Client: What are the two sequences?

Consultant: The target is an NADPH-dependent FMN reductase-like domain-containing protein from ecological metagenomes, possibly a single domain of it: MAKIVIVQGSLNPESKTAVVVEEAEKVLKTRNIEFETLDLRSLKLQFCDGRNLADYNEDMQQAYRILESADAFIFAMPVYCWSMSGVVKNLIDITAGALENKVAGILCNAGGNRSFMSSADLINVLYYESGVMTVHPVVYTSTEDFEDGKLVAQKPLAKIPTMVTALMKQVGGKN

The starting design is a 73-residue minibinder: SEEIRERYKKLAEESVERLLEFQEENGLKPPSEEEAEIEKEDLLRFMIRVFSQGLDPDRNFELLKKLMLDFFN

Predicted starting complex, target first:
């Protein structure tokens, strides 16, 4: 059975991106899909400086092994400056080899609604660097979608299982 | 080219219209005329400046259109 790795790409201890990840985890659990969450908050991150993987710390090497074990990914990114966060890009800079020719879904969280196309950079990086194809819909959340720290808006909540269905179809269709 | 820029401009204009409808549907206060113009300029800048002049503007156009539909539908 396929294994999904979710990347929680926010470093904020009170991350709304992590709350969206929790909703995706519920969908995967309900559907009995094997998954592992790589939460960047739990890693001692290093900046990419062009070294070989073996020269980074154990956390970066472990992140590579976790990603390599996946059949597909869900990248959850906070939106910064109309794009992915720098730490998500940095993770890809170091671990792109583990992503090669797999498929991904995307979750986003932003402060406002204007940046709903901001995952385009991540999609292009994944495609051109690693041959990763992204499924749709991309799930985009913003501040008004939350109440008391929980994701409550019906449209993004409904899109999460739709994205998971599309993701699993791509993984299953290739086997 | 001018054809590519026109397609991106129309997509940005549709995106702004849908944003205004989204705000109204969700009980959000509509932006002032000045705020709406700023939002349009930001979106046009994002689409045209970054994606229409890149390596594959046709692919980027279809991607941005999908992301707009992903959000509003």
């Amino acid at each position: 059975m396929a294994k999904i790795v979710i990347v929680q790409g926010s470093l904020n201890p009170e991350s709304k991106t992590a709350v969206v990840v929790e909703e995706a985890e519920k969908v995967l659990k309900t559907r009995n899909i094997e998954f592992e969450t790589l939460d960047l908050r739990s890693l001692k991150l290093q900046f990419c400086d062009g070294r070989n993987l073996a020269d980074y710390n154990e956390d970066m090497q472990q992140a590579y092994r976790i990603l390599e074990s996946a059949d597909a990914f869900i990248f959850a990114m906070p939106v910064y400056c109309w794009s992915m966060s720098g730490v998500v890009k940095n993770l890809i800079d170091i671990t792109a080899g583990a992503l090669e020719n797999k498929v991904a879904g995307i979750l986003c969280n932003a402060g406002g609604n204007r940046s709903f196309m901001s995952s385009a950079d991540l999609i292009n990086v994944l495609y051109y660097e690693s041959g990763v194809m992204t499924v749709h819909p991309v799930v985009y959340t913003s501040t008004e979608d939350f109440e008391d720290g929980k994701l409550v808006a019906q449209k993004p909540l409904a899109k999460i299982p739709t994205m998971v269905t599309a993701l699993m179809k791509q993984v299953g269709g290739k086997n | 080219s001018e054809e590519i820029r026109e397609r991106y401009k129309k997509l940005a204009e549709e995106s702004v219209e849908r944003l205004l409808e989204f705000q109204e549907e969700n009980g959000l206060k509509p932006p002032s005329e000045e705020e709406a113009e700023i939002e349009k300029e930001d979106l046009l800048r994002f689409m045209i400046r970054v994606f229409s002049q890149g390596l594959d503007p046709d692919r980027n156009f279809e991607l941005l259109k999908k992301l707009m539909l992903d959000f509003f539908n």

Client: Where does it sit?

Consultant: On a helical stretch of the target that includes Phe116, Met117, Ala120, Ile123, Asn124 and Tyr127, flanked by Trp82, Arg114, the His136 to Val138 loop, Tyr140, Lys155 and Lys159. The binder's second and third helices supply most of the contacts. Every structure and outcome here comes from prediction, and none is measured.

Client: What does F72Y do, at the end of the binder's third helix?

Consultant: It outperforms the start in silico by a wide margin. Like the phenylalanine, Tyr72 rests against the target's Phe116 and hydrogen bonds to Lys155 through its backbone, so the local contacts don't explain the gain. Elsewhere, the first helix leaves the target's Asn113, while binder residues Ile38, Glu39 and Leu43 settle against Arg114, Phe116 and Met117, respectively. This variant becomes the current lead.

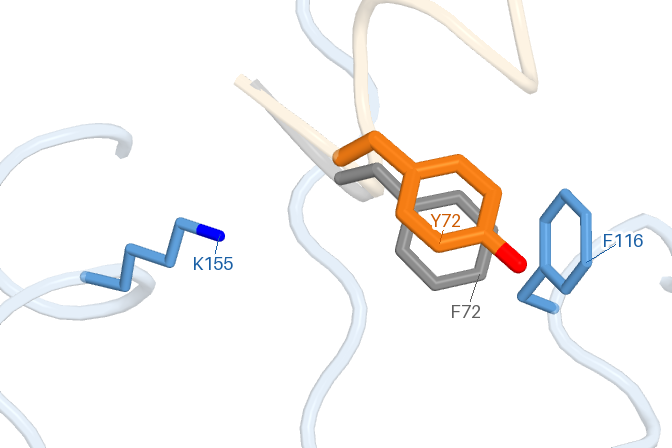
F72Y beside the target's Phe116 and Lys155, with the old side chain gray, the new one orange and target residues blue. Each close-up shows one of several predicted models, with close polar atoms joined by dashes; the text counts only contacts that most of the models share.

Client: And Y72M at the same position?

Consultant: The predicted effect is strongly negative. Methionine replaces the ring lying on the target's Phe116 with a flexible chain, but no reliable binding arrangement emerges, so the cause can't be traced to specific contacts. Tyr72 stays.

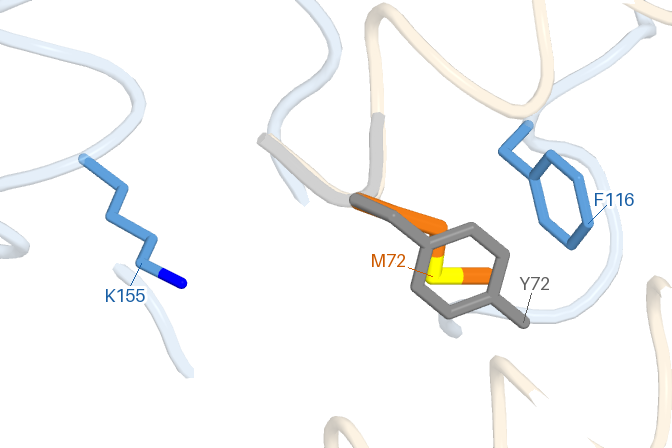
Y72M with the target's Phe116 and Lys155.

Client: How about L43I+D56F+N60K?

Consultant: That set is predicted to destabilize the complex severely. In the second helix, Ile43 only grazes the target's Met117, which leucine covers. Phe56 in the loop and Lys60 in the third helix both lean on the target's Tyr128, but Asn60's hydrogen bond to Asn124 is gone. The new contacts apparently fail to repay the losses, though no single swap can be blamed.

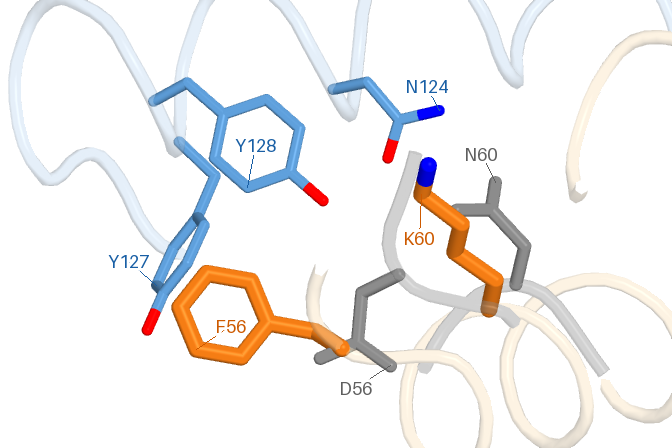
N60K and D56F near the target's Asn124, Tyr127 and Tyr128.

Client: What about D70E, in the third helix?

Consultant: It performs about level with the current lead in silico. Asp70 hydrogen bonds to the target's His136 and the backbone of Val138, and its own backbone bonds to Lys159. Glutamate keeps all of those, though a few nearby contacts drop away. The site seems to accept either length of acid, and Asp70 is retained.

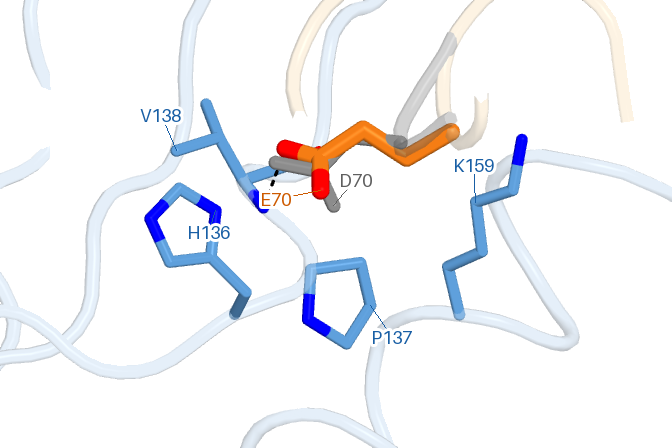
D70E with the target's His136, Pro137, Val138 and Lys159.

Client: And R59K, early in that helix?

Consultant: This variant underperforms in silico. Arg59 lies against the target's Tyr127, whereas lysine gives that up and hydrogen bonds to Asn124. The binder's Leu43 also loses Met117. Since the charge is unchanged, arginine's flat guanidinium group may simply suit the aromatic ring better.

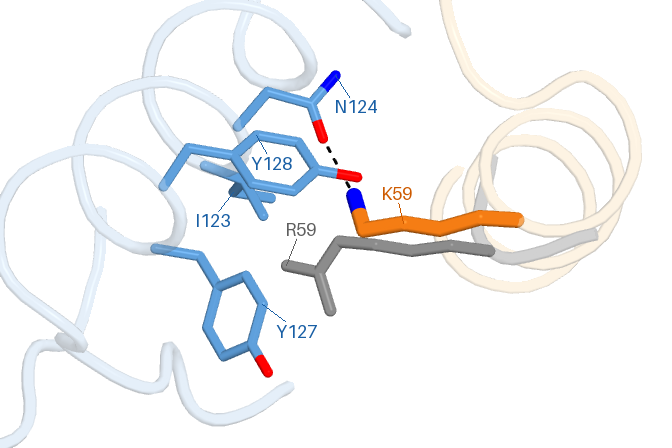
R59K among the target's Ile123, Asn124, Tyr127 and Tyr128.

Client: What comes of E39Y+L67V+F71M?

Consultant: Together they have a large negative predicted effect. Tyr39 still meets the target's Phe116, and Met71 keeps the partners of Phe71. The clearest change is in the middle of the third helix, where Leu67 spans the target's Met117, Ala120 and Val138, but the shorter valine reaches only Phe116. Tyr72 also loses its bond to Lys155. An underfilled hydrophobic patch is plausible, although the swaps aren't separated.

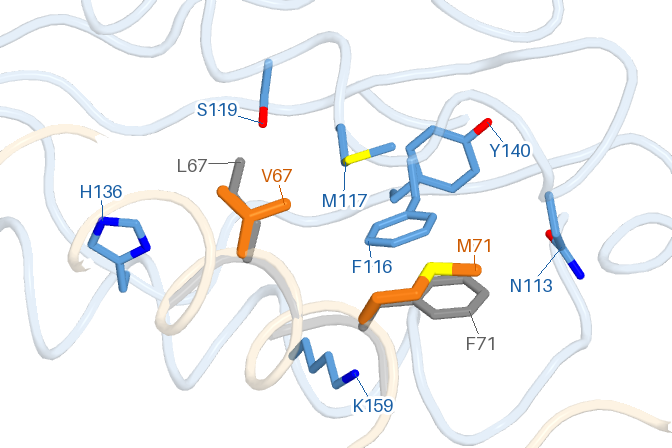
F71M and L67V near the target's Asn113, Phe116, Met117, Tyr140 and Lys159.

Client: What does D70F give?

Consultant: It underperforms badly in silico, and the binder has no dependable placement. A phenyl ring cannot make the side-chain hydrogen bonds that aspartate and glutamate offer the target's His136 loop. That loss, along with the added bulk, is the likely reason.

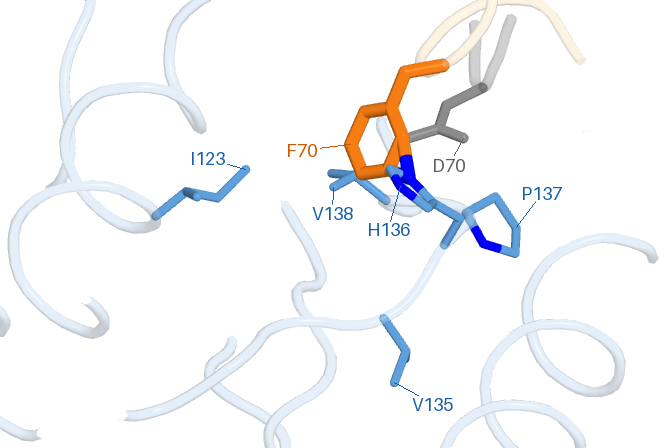
D70F beside the target's Ile123, Val135, His136, Pro137 and Val138.

Client: And K66A+F71M+Y72K, all in the third helix?

Consultant: The predicted effect is roughly neutral, so the current lead stands. Ala66 still touches the target's His136, and Met71 keeps Asn113, Phe116 and Tyr140. Lys72 leaves Phe116 but preserves the backbone bond to Lys155, while the binder's Glu39 and Leu43 lose contacts. In this combination, neither 71 nor 72 needs a ring. The contacts don't reveal why lysine passes here when methionine alone at 72 does so poorly.

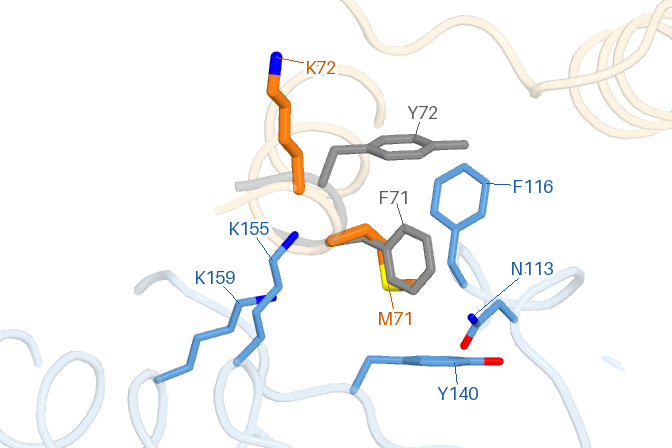
F71M and Y72K with the target's Asn113, Phe116, Tyr140, Lys155 and Lys159.

Client: How does R59E fare?

Consultant: It is predicted to destabilize the complex. Glutamate hydrogen bonds to the target's Tyr128 but abandons Tyr127. Lysine and glutamate carry opposite charges, yet both trade that ring contact for a hydrogen bond and both fall behind, suggesting that arginine's shape matters here.

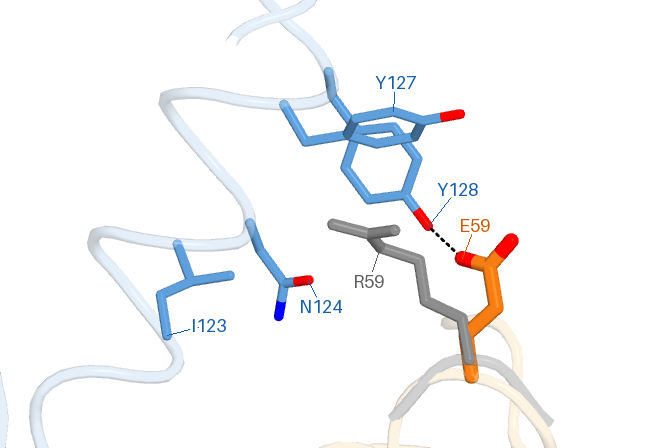
R59E near the target's Ile123, Asn124, Tyr127 and Tyr128.

Client: What about I38E+F61V+L64I?

Consultant: The predicted effect is positive, and this variant becomes the current lead. In the second helix, Glu38 keeps isoleucine's contact with the target's Arg114 and adds a salt bridge, putting a second acid beside that arginine alongside Asp42. In the third helix, position 61 has no consistent target contact either way, and Ile64 meets Met117 as leucine does. The salt bridge is an appealing explanation, but credit belongs to the three swaps together.

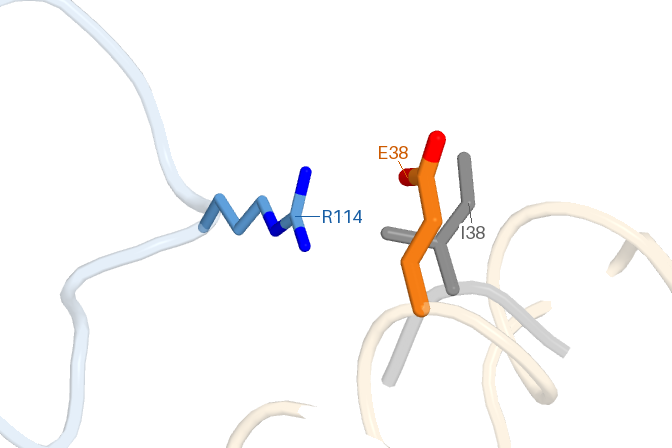
I38E next to the target's Arg114.

Client: And F71D?

Consultant: That swap is predicted to destabilize the complex greatly. Phe71 nestles among the target's Asn113, Phe116 and Tyr140, and of those, aspartate retains only Phe116. Its backbone bond to Lys159 survives, but the Glu38 salt bridge does not. Since methionine reaches all three residues, the position probably wants a large nonpolar side chain.

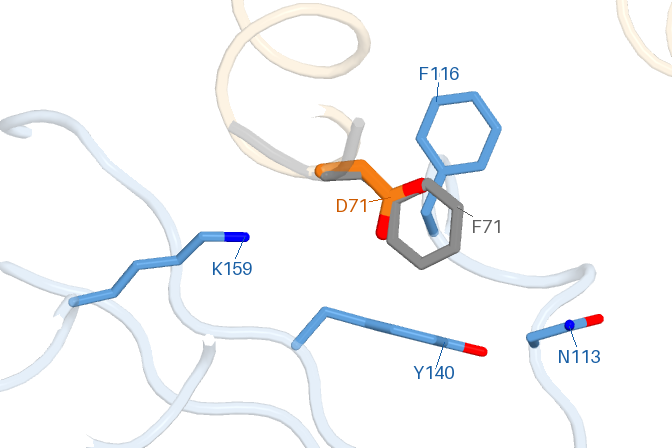
F71D with the target's Asn113, Phe116, Tyr140 and Lys159.

Client: What happens with L55Y, in the loop before the third helix?

Consultant: It underperforms the current lead in silico. Tyrosine touches the target's Asn124 and Tyr128 just as leucine does. Farther off, Glu38 loses its salt bridge, and the binder's Arg45 comes close to the similarly charged Arg114. The larger ring may nudge the binder into a less favorable register.

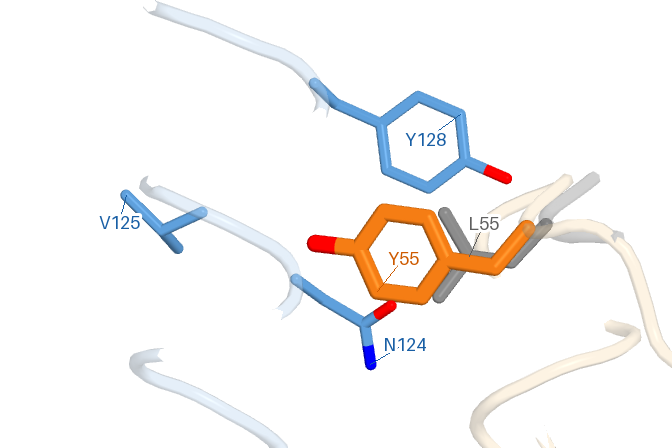
L55Y beside the target's Asn124, Val125 and Tyr128.

Client: And L55R+I64F+N73D?

Consultant: The predicted effect is negative, and large. Arg55 leaves the target's Tyr128 and merely brushes Asp121 and Asn124. Phe64 reaches Ala120 as well as Met117, while the binder's Phe46 loses Ala120. The terminal residue 73 stays marginal. Again Arg45 approaches the target's Arg114 and the Glu38 salt bridge breaks. Weaker loop packing and crowding at 64 could both contribute.

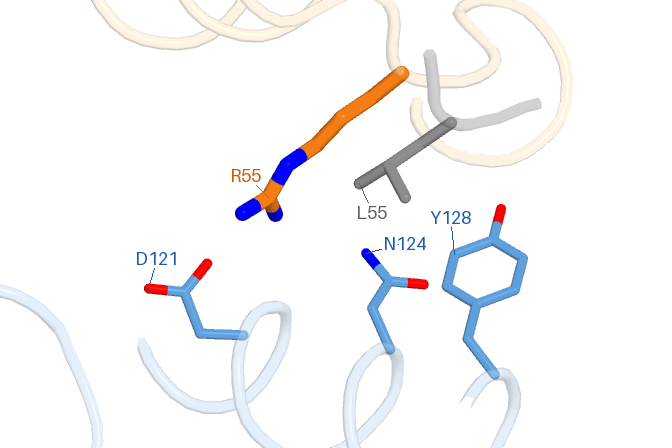
L55R near the target's Asp121, Asn124 and Tyr128.

Client: How about L63I+L67E+Y72F?

Consultant: This variant falls far short of the current lead in silico. Ile63 keeps the target's Ala120 and Ile123, and Phe72 keeps tyrosine's contacts. Glu67 gains hydrogen bonds to Ser119 and the Ala120 backbone, but loses Val138 and puts a charge on a largely hydrophobic patch. Shedding water there is probably costly, though the set also undoes the favorable F72Y swap.

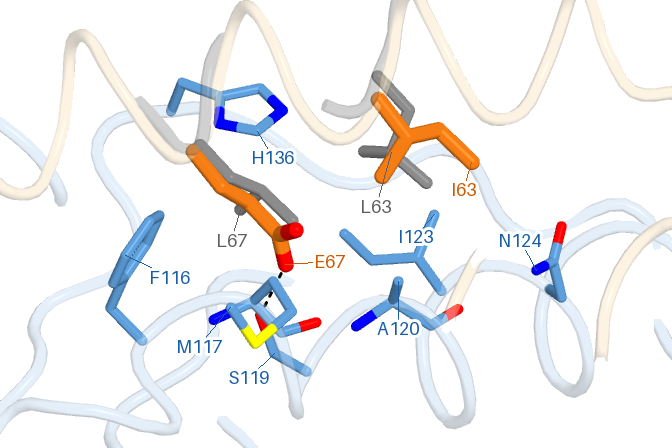
L67E and L63I among the target's Phe116, Met117, Ser119, Ala120 and Ile123.

Client: What does E38R+L43F+L55E do?

Consultant: It is predicted to destabilize the complex substantially. Arg38 no longer engages the target's Arg114, as expected for two positive charges. Phe43 shifts from Met117 to Phe116, Glu55 lets go of Asn124 and Tyr128, and the binder's Asp42 loses Trp82. With so much rearranged, the damage can't be assigned to one swap.

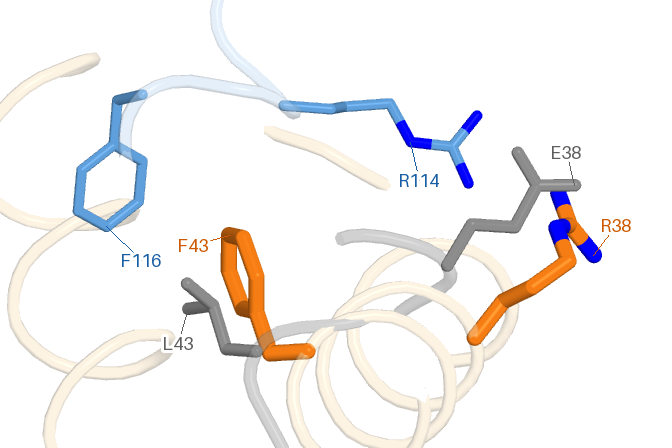
L43F and E38R with the target's Arg114 and Phe116, the old binder overlaid on the new pose.

Client: And L63V by itself?

Consultant: Predicted stability is essentially unchanged. Valine still contacts the target's Ala120 and Ile123 from the third helix, so a smaller aliphatic side chain appears sufficient here. Without a gain, Leu63 stays.

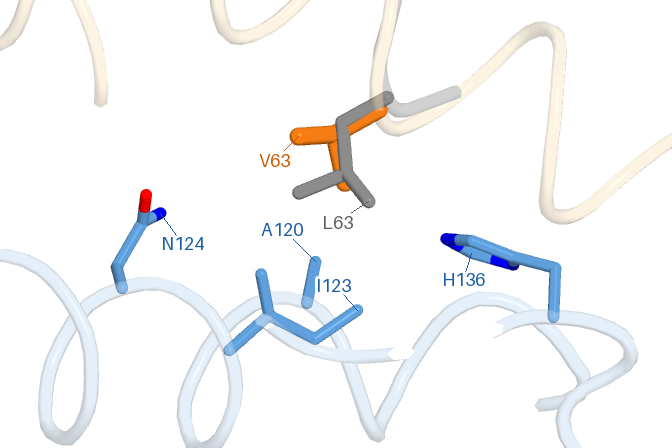
L63V with the target's Ala120, Ile123, Asn124 and His136.

Client: What about L67A, one turn along?

Consultant: It underperforms heavily in silico. Alanine touches the target's Phe116 and Met117 but misses Ala120 and Val138. The second helix suffers too, with Glu38 losing Arg114 and Leu43 losing Met117. This lone swap suggests that leucine's bulk seats the whole binder, consistent with the variants carrying valine or glutamate there.

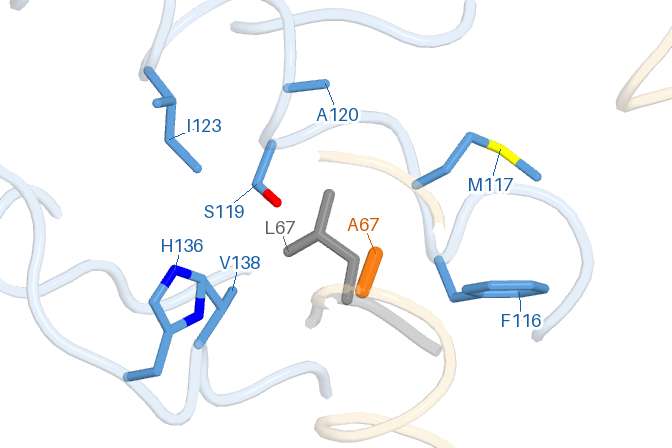
L67A near the target's Phe116, Met117, Ala120 and Val138.

Client: And E38I+R59Y+Y72F?

Consultant: The predicted effect is sharply negative. Ile38 touches the target's Arg114 without a salt bridge. Tyr59 keeps Tyr127 but lacks the hydrogen bond to Asn124 that Arg59 makes in the current lead. Phe72 shows the same contacts as tyrosine. Two of these swaps restore starting residues, so the cost of Tyr59 itself is unclear.

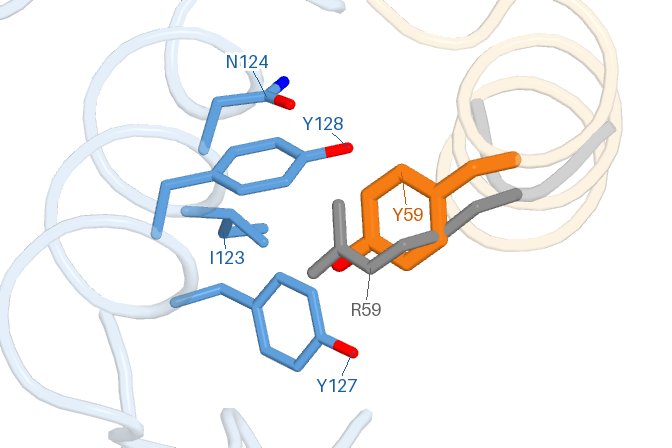
R59Y among the target's Ile123, Asn124, Tyr127 and Tyr128.

Client: Which design comes out best overall?

Consultant: The one carrying I38E+F61V+L64I+F72Y. It far outperforms the start in silico, with a confidently modelled interface. Its sequence is: SEEIRERYKKLAEESVERLLEFQEENGLKPPSEEEAEEEKEDLLRFMIRVFSQGLDPDRNVELIKKLMLDFYN

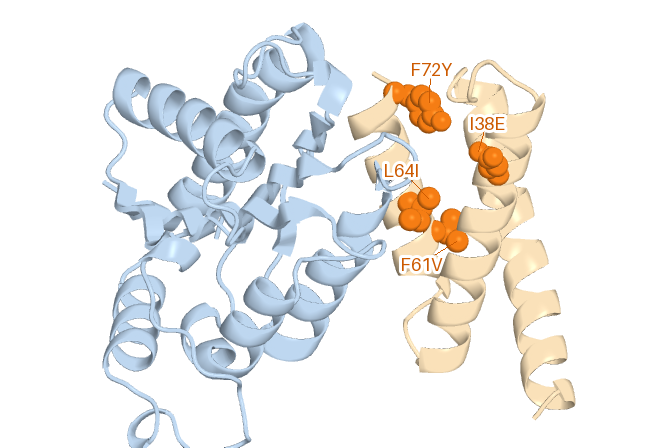
The final complex, with the target pale blue, the binder pale orange and side chains that differ from the start as orange spheres.

Client: So what does this target want from a binder?

Consultant: The predictions favor a hydrophobic center, with binder Leu67 spanning the target's Met117, Ala120 and Val138, supported by Leu43, Ile64 and a leucine or valine at 63. Position 71 suits a large nonpolar side chain against Phe116 and Tyr140. At 72, tyrosine is preferred to phenylalanine or methionine, although lysine is tolerated in one combination.

Around that center, they favor an acid at 70 for the target's His136 loop, Arg59 against Tyr127, and Leu55 against Asn124 and Tyr128. The best design also bonds Asn60 to Asn124 and places Glu38 and Asp42 beside Arg114, though their separate contributions are untested.

They argue against shrinking or charging 67, a short acid at 71, a phenyl ring at 70, tyrosine at 55, and positive charge near the target's Arg114. A new hydrogen bond is not expected to help if it costs good packing.